Shaping a nanobody against glutathione S-transferase GST-6.0

The target is glutathione S-transferase GST-6.0 from Pseudomonadota: MKLFYKPGACSMAAHILLNEAGAPYLLEKVDTEQGTTETGVSYLTTNPRGYVPALRLDDGAVLTENVAILHWIGEQFPELAPEFNEQPLLRFRQLELLSFLSSELHKAFSPYFSGKTFAEAEQAVIRSRLDAKLGQFNDLLAQGQSYLIADAFSVADAYAFVILNWTNFIGVPLDAWPETKAYVARIAARPSTRKTLQEEGLAA

The starting binder is a nanobody of 116 residues, numbered sequentially rather than by an antibody scheme: QVQLVESGGGLVQPGGRLRLSCAASGFAFEYQAMQWYRQSPGTERELVAAIIAMSKRTDYGDSVKGRFTISRDNAKTTVYLEMNSLKPEDTATYYCSAFFGNTQYWGRGTQVTVSS

Backbone model:
């Protein structure tokens, strides 16, 4: 398998999961602004939409869209979440969470990465919407859970960590959401996450 | 370890100019937002300017907008604050700040004094 990625982007969730699974894989960095890979090839021949991640499978098939790739990895490596074998509903709880993460939490960060200049009133609205989504995420941990599903690390946690790590990239503190802050630190300390951060050039 | 070292402060007359620098090390600088804060005696630290590396978006506090400019040089791992049309009200200790690993890091600060 080959993962096409951009450092710190949502593609890092798949990278974490492949390291968690101990799966054999290759990495290829993408310059999404220029549409080229680190080997100089046009990335649009791999993914016509130009986004990361893309996952090339061993048979040459290419999966795109972060949620689909993450779900596929979870299905190929059921040892990542053995609790799902006993409780089939958990696969749908995973889809429910991946949908929230993709369409709501991830999207709340988009204005910070757009390169657009916003008027002060718009900046306040953008921040208020981000704060509301961070609060909704924090509520998922309100019962003292360590992880989002069945209190065990799974696919949704990898994606959530990557999105929440963007608070570092935009300079937003998590002090107002202490359960979320502790959650991010917990996932950051996992050996697979530490390895991924190092491989993407994001470690100290 | 994360280090942030400010320089370029000093005494300047009203209407004057200064350029502050913050040399950063010990983290993946090219991905992290960088911020300038300031604090006068008896007040809380206030955000002066912020720059997001990935989008190059800049944000400014109301009292400095149009007078101050934040910029960064990723090759030198340095963030700058160009301060123009300085006023006595800009007198403060100026701090460079970054988030890494969900921890906020601060420099030692550099003193800016605007006085005739």
């Amino acid at each position: 398998m080959k993962l096409f990625y951009k450092p710190g982007a949502c593609s890092m969730a798949a990278h974490i999961l492949l390291n968690e699974a101990g799966a054999p894989y290759l990495l290829e960095k993408v310059d999404t602004e220029q549409g080229t890979t680190e080997t100089g090839v046009s990335y649009l021949t791999t993914n016509p939409r130009g986004y990361v991640p893309a996952l090339r499978l061993d048979d040459g098939a290419v999966l795109t869209e972060n949620v689909a790739i993450l779900h596929w990895i979870g299905e190929q490596f059921p040892e990542l979440a053995p609790e799902f074998n006993e409780q089939p509903l958990l696969r749908f709880r995973q889809l429910e969470l991946l949908s929230f993460l993709s369409s709501e939490l991830h999207k709340a960060f988009s204005p910070y990465f757009s390169g657009k200049t916003f008027a002060e009133a718009e900046q306040a609205v953008i921040r208020s919407r981000l704060d509301a989504k961070l609060g909704q995420f924090n509520d998922l941990l309100a019962q003292g859970q360590s992880y989002l599903i069945a209190d065990a690390f799974s696919v949704a946690d990898a994606y959530a960590f990557v999105i929440l790590n963007w608070t570092n990239f935009i300079g937003v503190p998590l002090d107002a959401w202490p359960e979320t802050k502790a959650y991010v630190a917990r996932i950051a300390a996992r050996p697979s996450t530490r390895k991924t951060l190092q491989e993407e050039g994001l470690a100290a | 370890q994360v280090q942030l070292v400010e320089s370029g402060g000093g005494l300047v007359q009203p209407g004057g100019r200064l350029r502050l620098s913050c040399a950063a090390s010990g983290f993946a600088f090219e991905y992290q937002a960088m911020q300038w804060y300031r604090q006068s005696p008896g007040t809380e630290r206030e955000l002066v300017a912020a720059i997001i590396a990935m989008s190059k978006r800049t944000d400014y506090g109301d009292s400095v907008k149009g007078r101050f400019t934040i910029s960064r040089d990723n090759a030198k791992t340095t963030v700058y604050l160009e301060m123009n049309s300085l006023k006595p009200e800009d007198t403060a200790t100026y701090y460079c700040s970054a988030f890494f690993g969900n921890t906020q890091y601060w420099g030692r600060g550099t003193q800016v004094t605007v006085s005739s």

The site spans helices and loops, including the target's Pro7, Tyr112 and Phe113, the stretch from Thr167 to Leu174, and the tail from Leu202 to Ala204. All structures and effects here come from computation, not from experiment. Every swap is in the binder, and each design is compared with the parent sequence, the best one so far.

What happens if we change tyrosine 31 to phenylalanine in CDR1? Predicted binding is stronger. Either ring rests against the target's Pro7, Phe169 and Leu202. These neighbors are nonpolar, so they probably suit a ring without a hydroxyl. The swap is kept.

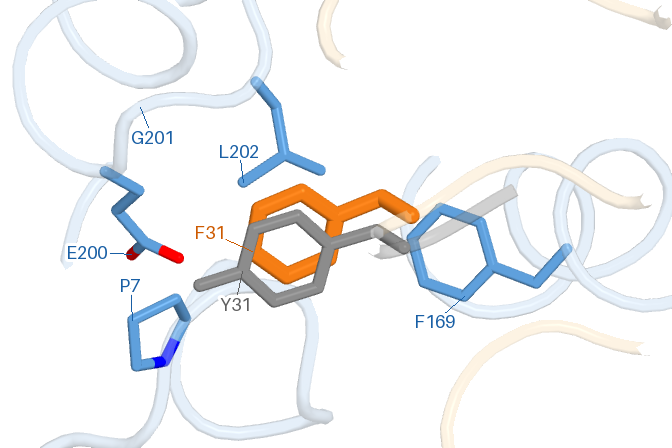
Tyrosine 31 to phenylalanine near Pro7, Phe169 and Leu202, with the old side chain gray, the new one orange and the target's residues blue. In every panel, a dashed line is a polar contact in that particular model; the text follows the consensus of the predictions, so the two can differ.

What about phenylalanine 99 to leucine with glutamine 104 to arginine, both in CDR3? The pair comes out ahead in the prediction. Leu99 keeps the ring's contacts with the target's Gly171 and Pro173 and trades Asn168 for Val172. Arg104 grazes Gly171 and Pro173, where glutamine made no lasting contact. We cannot divide the credit, and both swaps join the parent sequence.

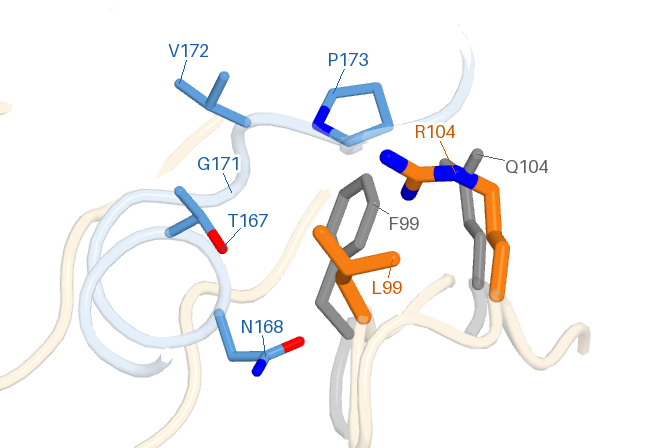
Phenylalanine 99 to leucine and glutamine 104 to arginine, with the target's Thr167, Asn168 and Gly171 to Pro173.

How does phenylalanine 27 to tyrosine fare alongside leucine 99 to alanine? Predicted binding is far weaker, and the binder can no longer be placed reliably. Phe27 in CDR1 only brushed the target's Ala204, whereas Leu99 covered Gly171 to Pro173. Losing that cover is a plausible cause, though neither swap is tested alone.

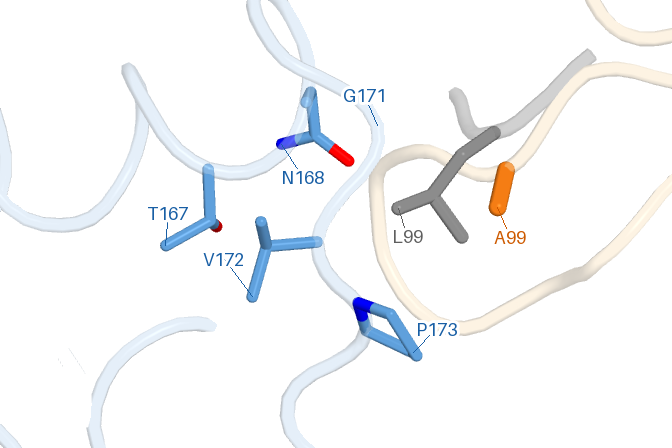
Leucine 99 to alanine, overlaid on the parent's pose, by the target's Gly171, Val172 and Pro173.

Suppose we change serine 55 to leucine in CDR2? This is predicted to impair binding severely. Serine donates a hydrogen bond to the backbone of the target's Tyr112. Leucine leans on Tyr112 and Phe113 but cannot make that bond, and the binder's Ile52 and Arg57 lose their hold on Tyr112. Its bulk may be displacing the loop.

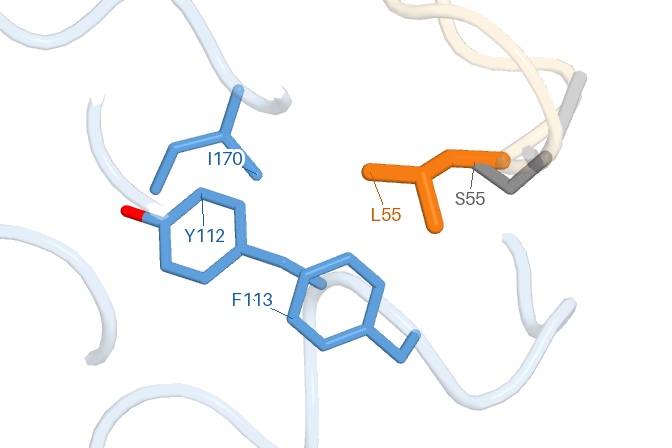
Serine 55 to leucine beside the target's Tyr112, Phe113 and Ile170.

What follows from phenylalanine 31 to tryptophan with phenylalanine 100 to tryptophan? The design is far inferior by the score. Trp31 retains the target's Pro7 and Leu202 but loses Phe169. In CDR3, Trp100 adds the target's Ala203 to the existing Ala204 contact, while the binder's Leu99 slips off Pro173. Either larger ring could be disturbing the fit.

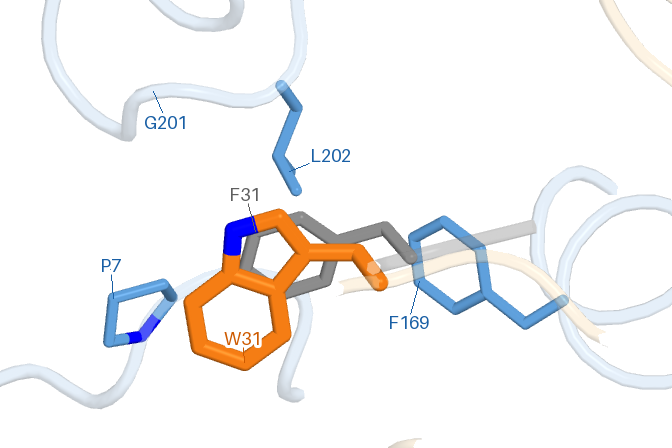
Phenylalanine 31 to tryptophan among the target's Pro7, Phe169 and Leu202.

And phenylalanine 100 to serine on its own? It comes out far behind in the prediction. The ring lay against the target's Ala204, while serine only skims Asn168. The ring's nonpolar surface evidently matters more than its modest contact suggests.

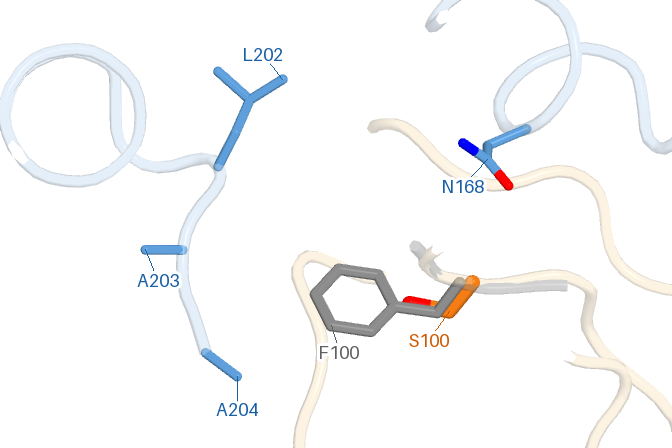
Phenylalanine 100 to serine near the target's Asn168 and Leu202 to Ala204.

Where does lysine 56 to leucine with threonine 103 to glutamate take us? Predicted binding is stronger. Position 56 in CDR2 has no stable contact before or after. In CDR3, threonine had none either, but Glu103 just reaches the target's Lys181. Attraction between these opposite charges may help, although the swaps are not separated. Both are carried forward.

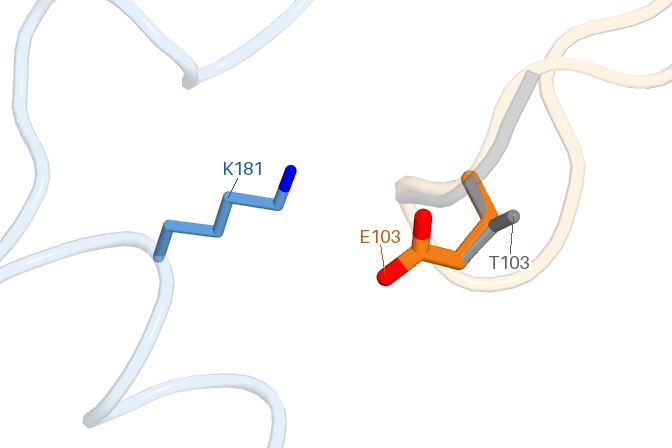
Threonine 103 to glutamate with the target's Lys181.

What do we expect of arginine 57 to phenylalanine with phenylalanine 100 to leucine? Predicted binding is much weaker. Phe57 in CDR2 keeps the target's Tyr112 and Gln123 and adds Phe118, but Leu100 leaves Ala204 and hardly reaches Asn168. The binder's Gln32 gains a hydrogen bond to the Asn168 backbone, while its Asn102 loses one to Thr167. The serine result makes position 100 a suspect without clearing position 57.

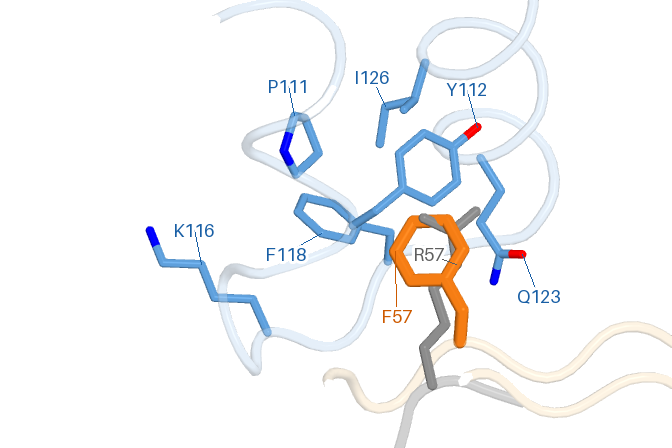
Arginine 57 to phenylalanine near the target's Tyr112, Phe118 and Gln123.

How about phenylalanine 31 to tyrosine with aspartate 59 to arginine? The combination is predicted to impair binding. Tyr31 keeps the same contacts but restores the hydroxyl disfavored earlier. In CDR2, Asp59 lightly touched the target's Gln123, whereas Arg59 brings positive charge close to the target's Arg127. Both swaps may contribute.

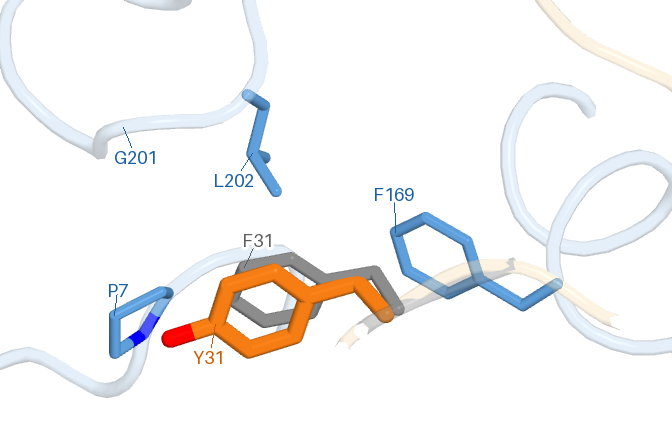
Phenylalanine 31 to tyrosine by the target's Pro7, Phe169 and Leu202.

What if we pair aspartate 59 to asparagine with leucine 99 to methionine? This design is inferior by the score. Asn59 grazes the target's Gln123 as aspartate did. Met99 holds Gly171 to Pro173 but misses Asn168, which leucine touches in the current parent. These small differences do not clearly explain the result.

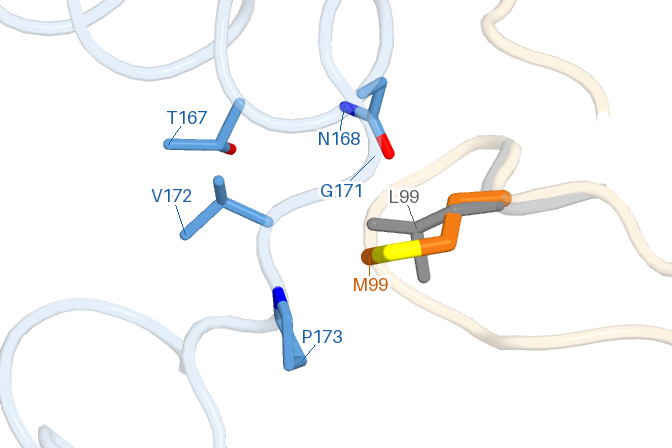
Leucine 99 to methionine with the target's Asn168 and Gly171 to Pro173.

What comes of leucine 99 to glutamine with glutamate 103 to glutamine? It falls far behind in the prediction, with no dependable binding arrangement. One swap makes polar the side chain that covered the target's Gly171 to Pro173, and the other removes the charge near Lys181. Either could be responsible.

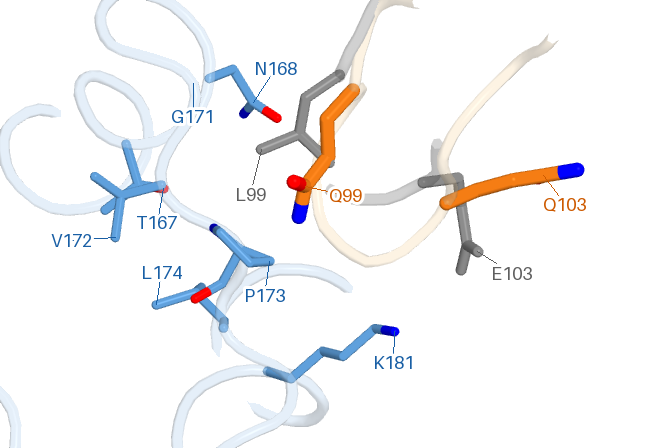
Leucine 99 to glutamine and glutamate 103 to glutamine, overlaid on the parent's pose, with the target's Gly171 to Pro173 and Lys181.

How do glutamine 32 to threonine in CDR1 and methionine 54 to isoleucine in CDR2 perform together? They are predicted to improve binding. Gln32 rested on the target's Phe169, while Thr32 only brushes it and Asn168. Ile54 keeps the target's Phe113 but gives up Phe169. The binder's Ala53 now lies against Phe169 and takes over the backbone hydrogen bond to it from Ala33. Elsewhere, the binder's Arg57 leaves Gln123 and its Gly101 loses a hydrogen bond to Asn168. The shorter, branched side chains may let the loops settle better, and both enter the parent sequence.

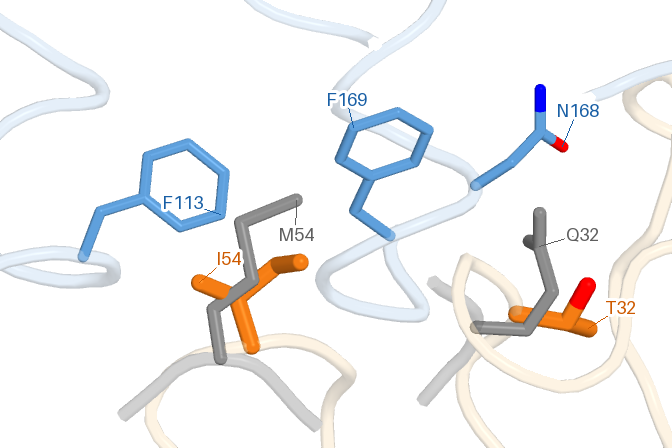
Methionine 54 to isoleucine and glutamine 32 to threonine near the target's Phe113, Asn168 and Phe169.

What about isoleucine 54 to tyrosine with arginine 104 to asparagine? Predicted binding is weaker. Tyr54 keeps the target's Phe113, adds Phe169 and hydrogen-bonds to the Pro7 backbone. However, the binder's Ser55 loses touch with Phe113, and Asn104 lacks arginine's slight contact with Gly171. The contacts do not settle which swap is costly.

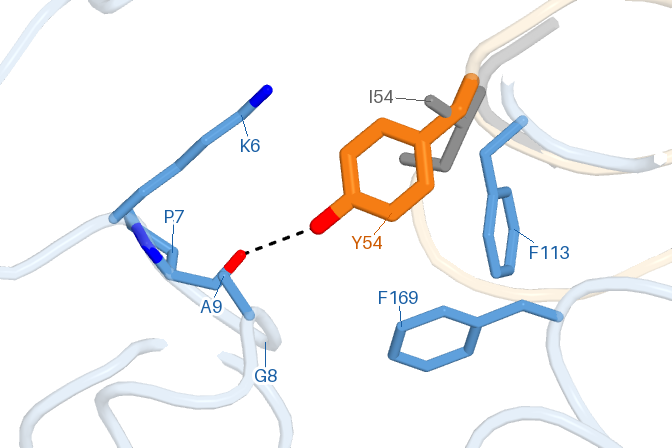
Isoleucine 54 to tyrosine among the target's Pro7, Phe113 and Phe169.

What does leucine 99 to tyrosine do alone? Predicted binding is about the same. Leucine now touches the target's Gly171 and Val172. Tyrosine adds Thr167, Asn168, Pro173 and a hydrogen bond to the Leu174 backbone, and the binder's Gly101 regains its bond to Asn168. The extra contacts bring no clear gain, so leucine stays.

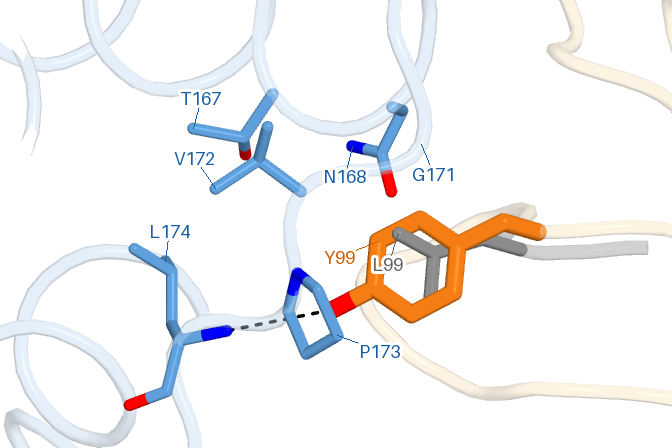
Leucine 99 to tyrosine with the target's Thr167, Asn168 and Gly171 to Leu174.

And leucine 99 to tryptophan? It comes out behind in the prediction. Tryptophan adds the target's Asn168 and Pro173 to leucine's contacts, but the binder's Glu103 loses the salt bridge it makes with Lys181 in this parent. The bulkier ring may shift CDR3.

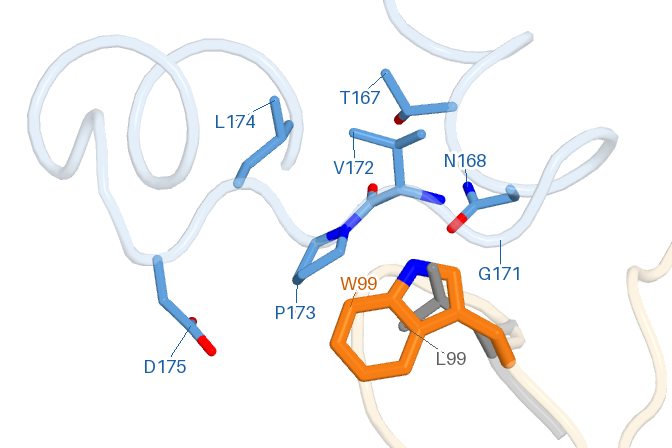
Leucine 99 to tryptophan with the target's Asn168 and Gly171 to Asp175.

The best design overall carries Phe31, Thr32, Ile54, Leu56, Leu99, Glu103 and Arg104. Its modelled interface is confident, and its predicted binding is far stronger than at the start.

Its sequence is: QVQLVESGGGLVQPGGRLRLSCAASGFAFEFTAMQWYRQSPGTERELVAAIIAISLRTDYGDSVKGRFTISRDNAKTTVYLEMNSLKPEDTATYYCSALFGNERYWGRGTQVTVSS

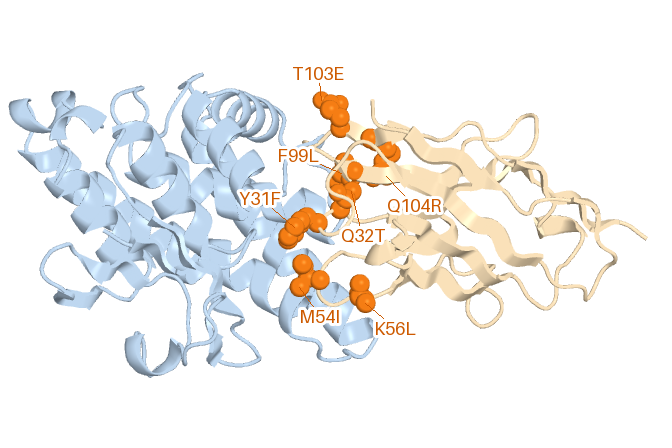
The final complex, with the target pale blue, the binder pale orange and side chains that differ from the start as orange spheres.

So what does this target want? The predictions favor phenylalanine at binder position 31, against the target's Pro7, Phe169 and Leu202, and at 100, against Ala204. They favor a small hydrogen-bond donor at 55 for the Tyr112 backbone, and leucine or tyrosine at 99 over Gly171 and Val172. Isoleucine at 54 against Phe113 and glutamate at 103 facing Lys181 also look suitable, though each arrives with another swap. The binder's Ala33, Ala53 and Asn102 anchor the target's Thr167 to Phe169 through hydrogen bonds, and its Lys65 pairs with Glu120.

The predictions argue against tyrosine at 31, leucine at 55, tryptophan at 99 and serine at 100. Paired swaps also cast doubt on tryptophan at 31, alanine or glutamine at 99, other replacements at 100, and positive charge near the target's Arg127. Extra contacts alone are no reason to expect stronger binding.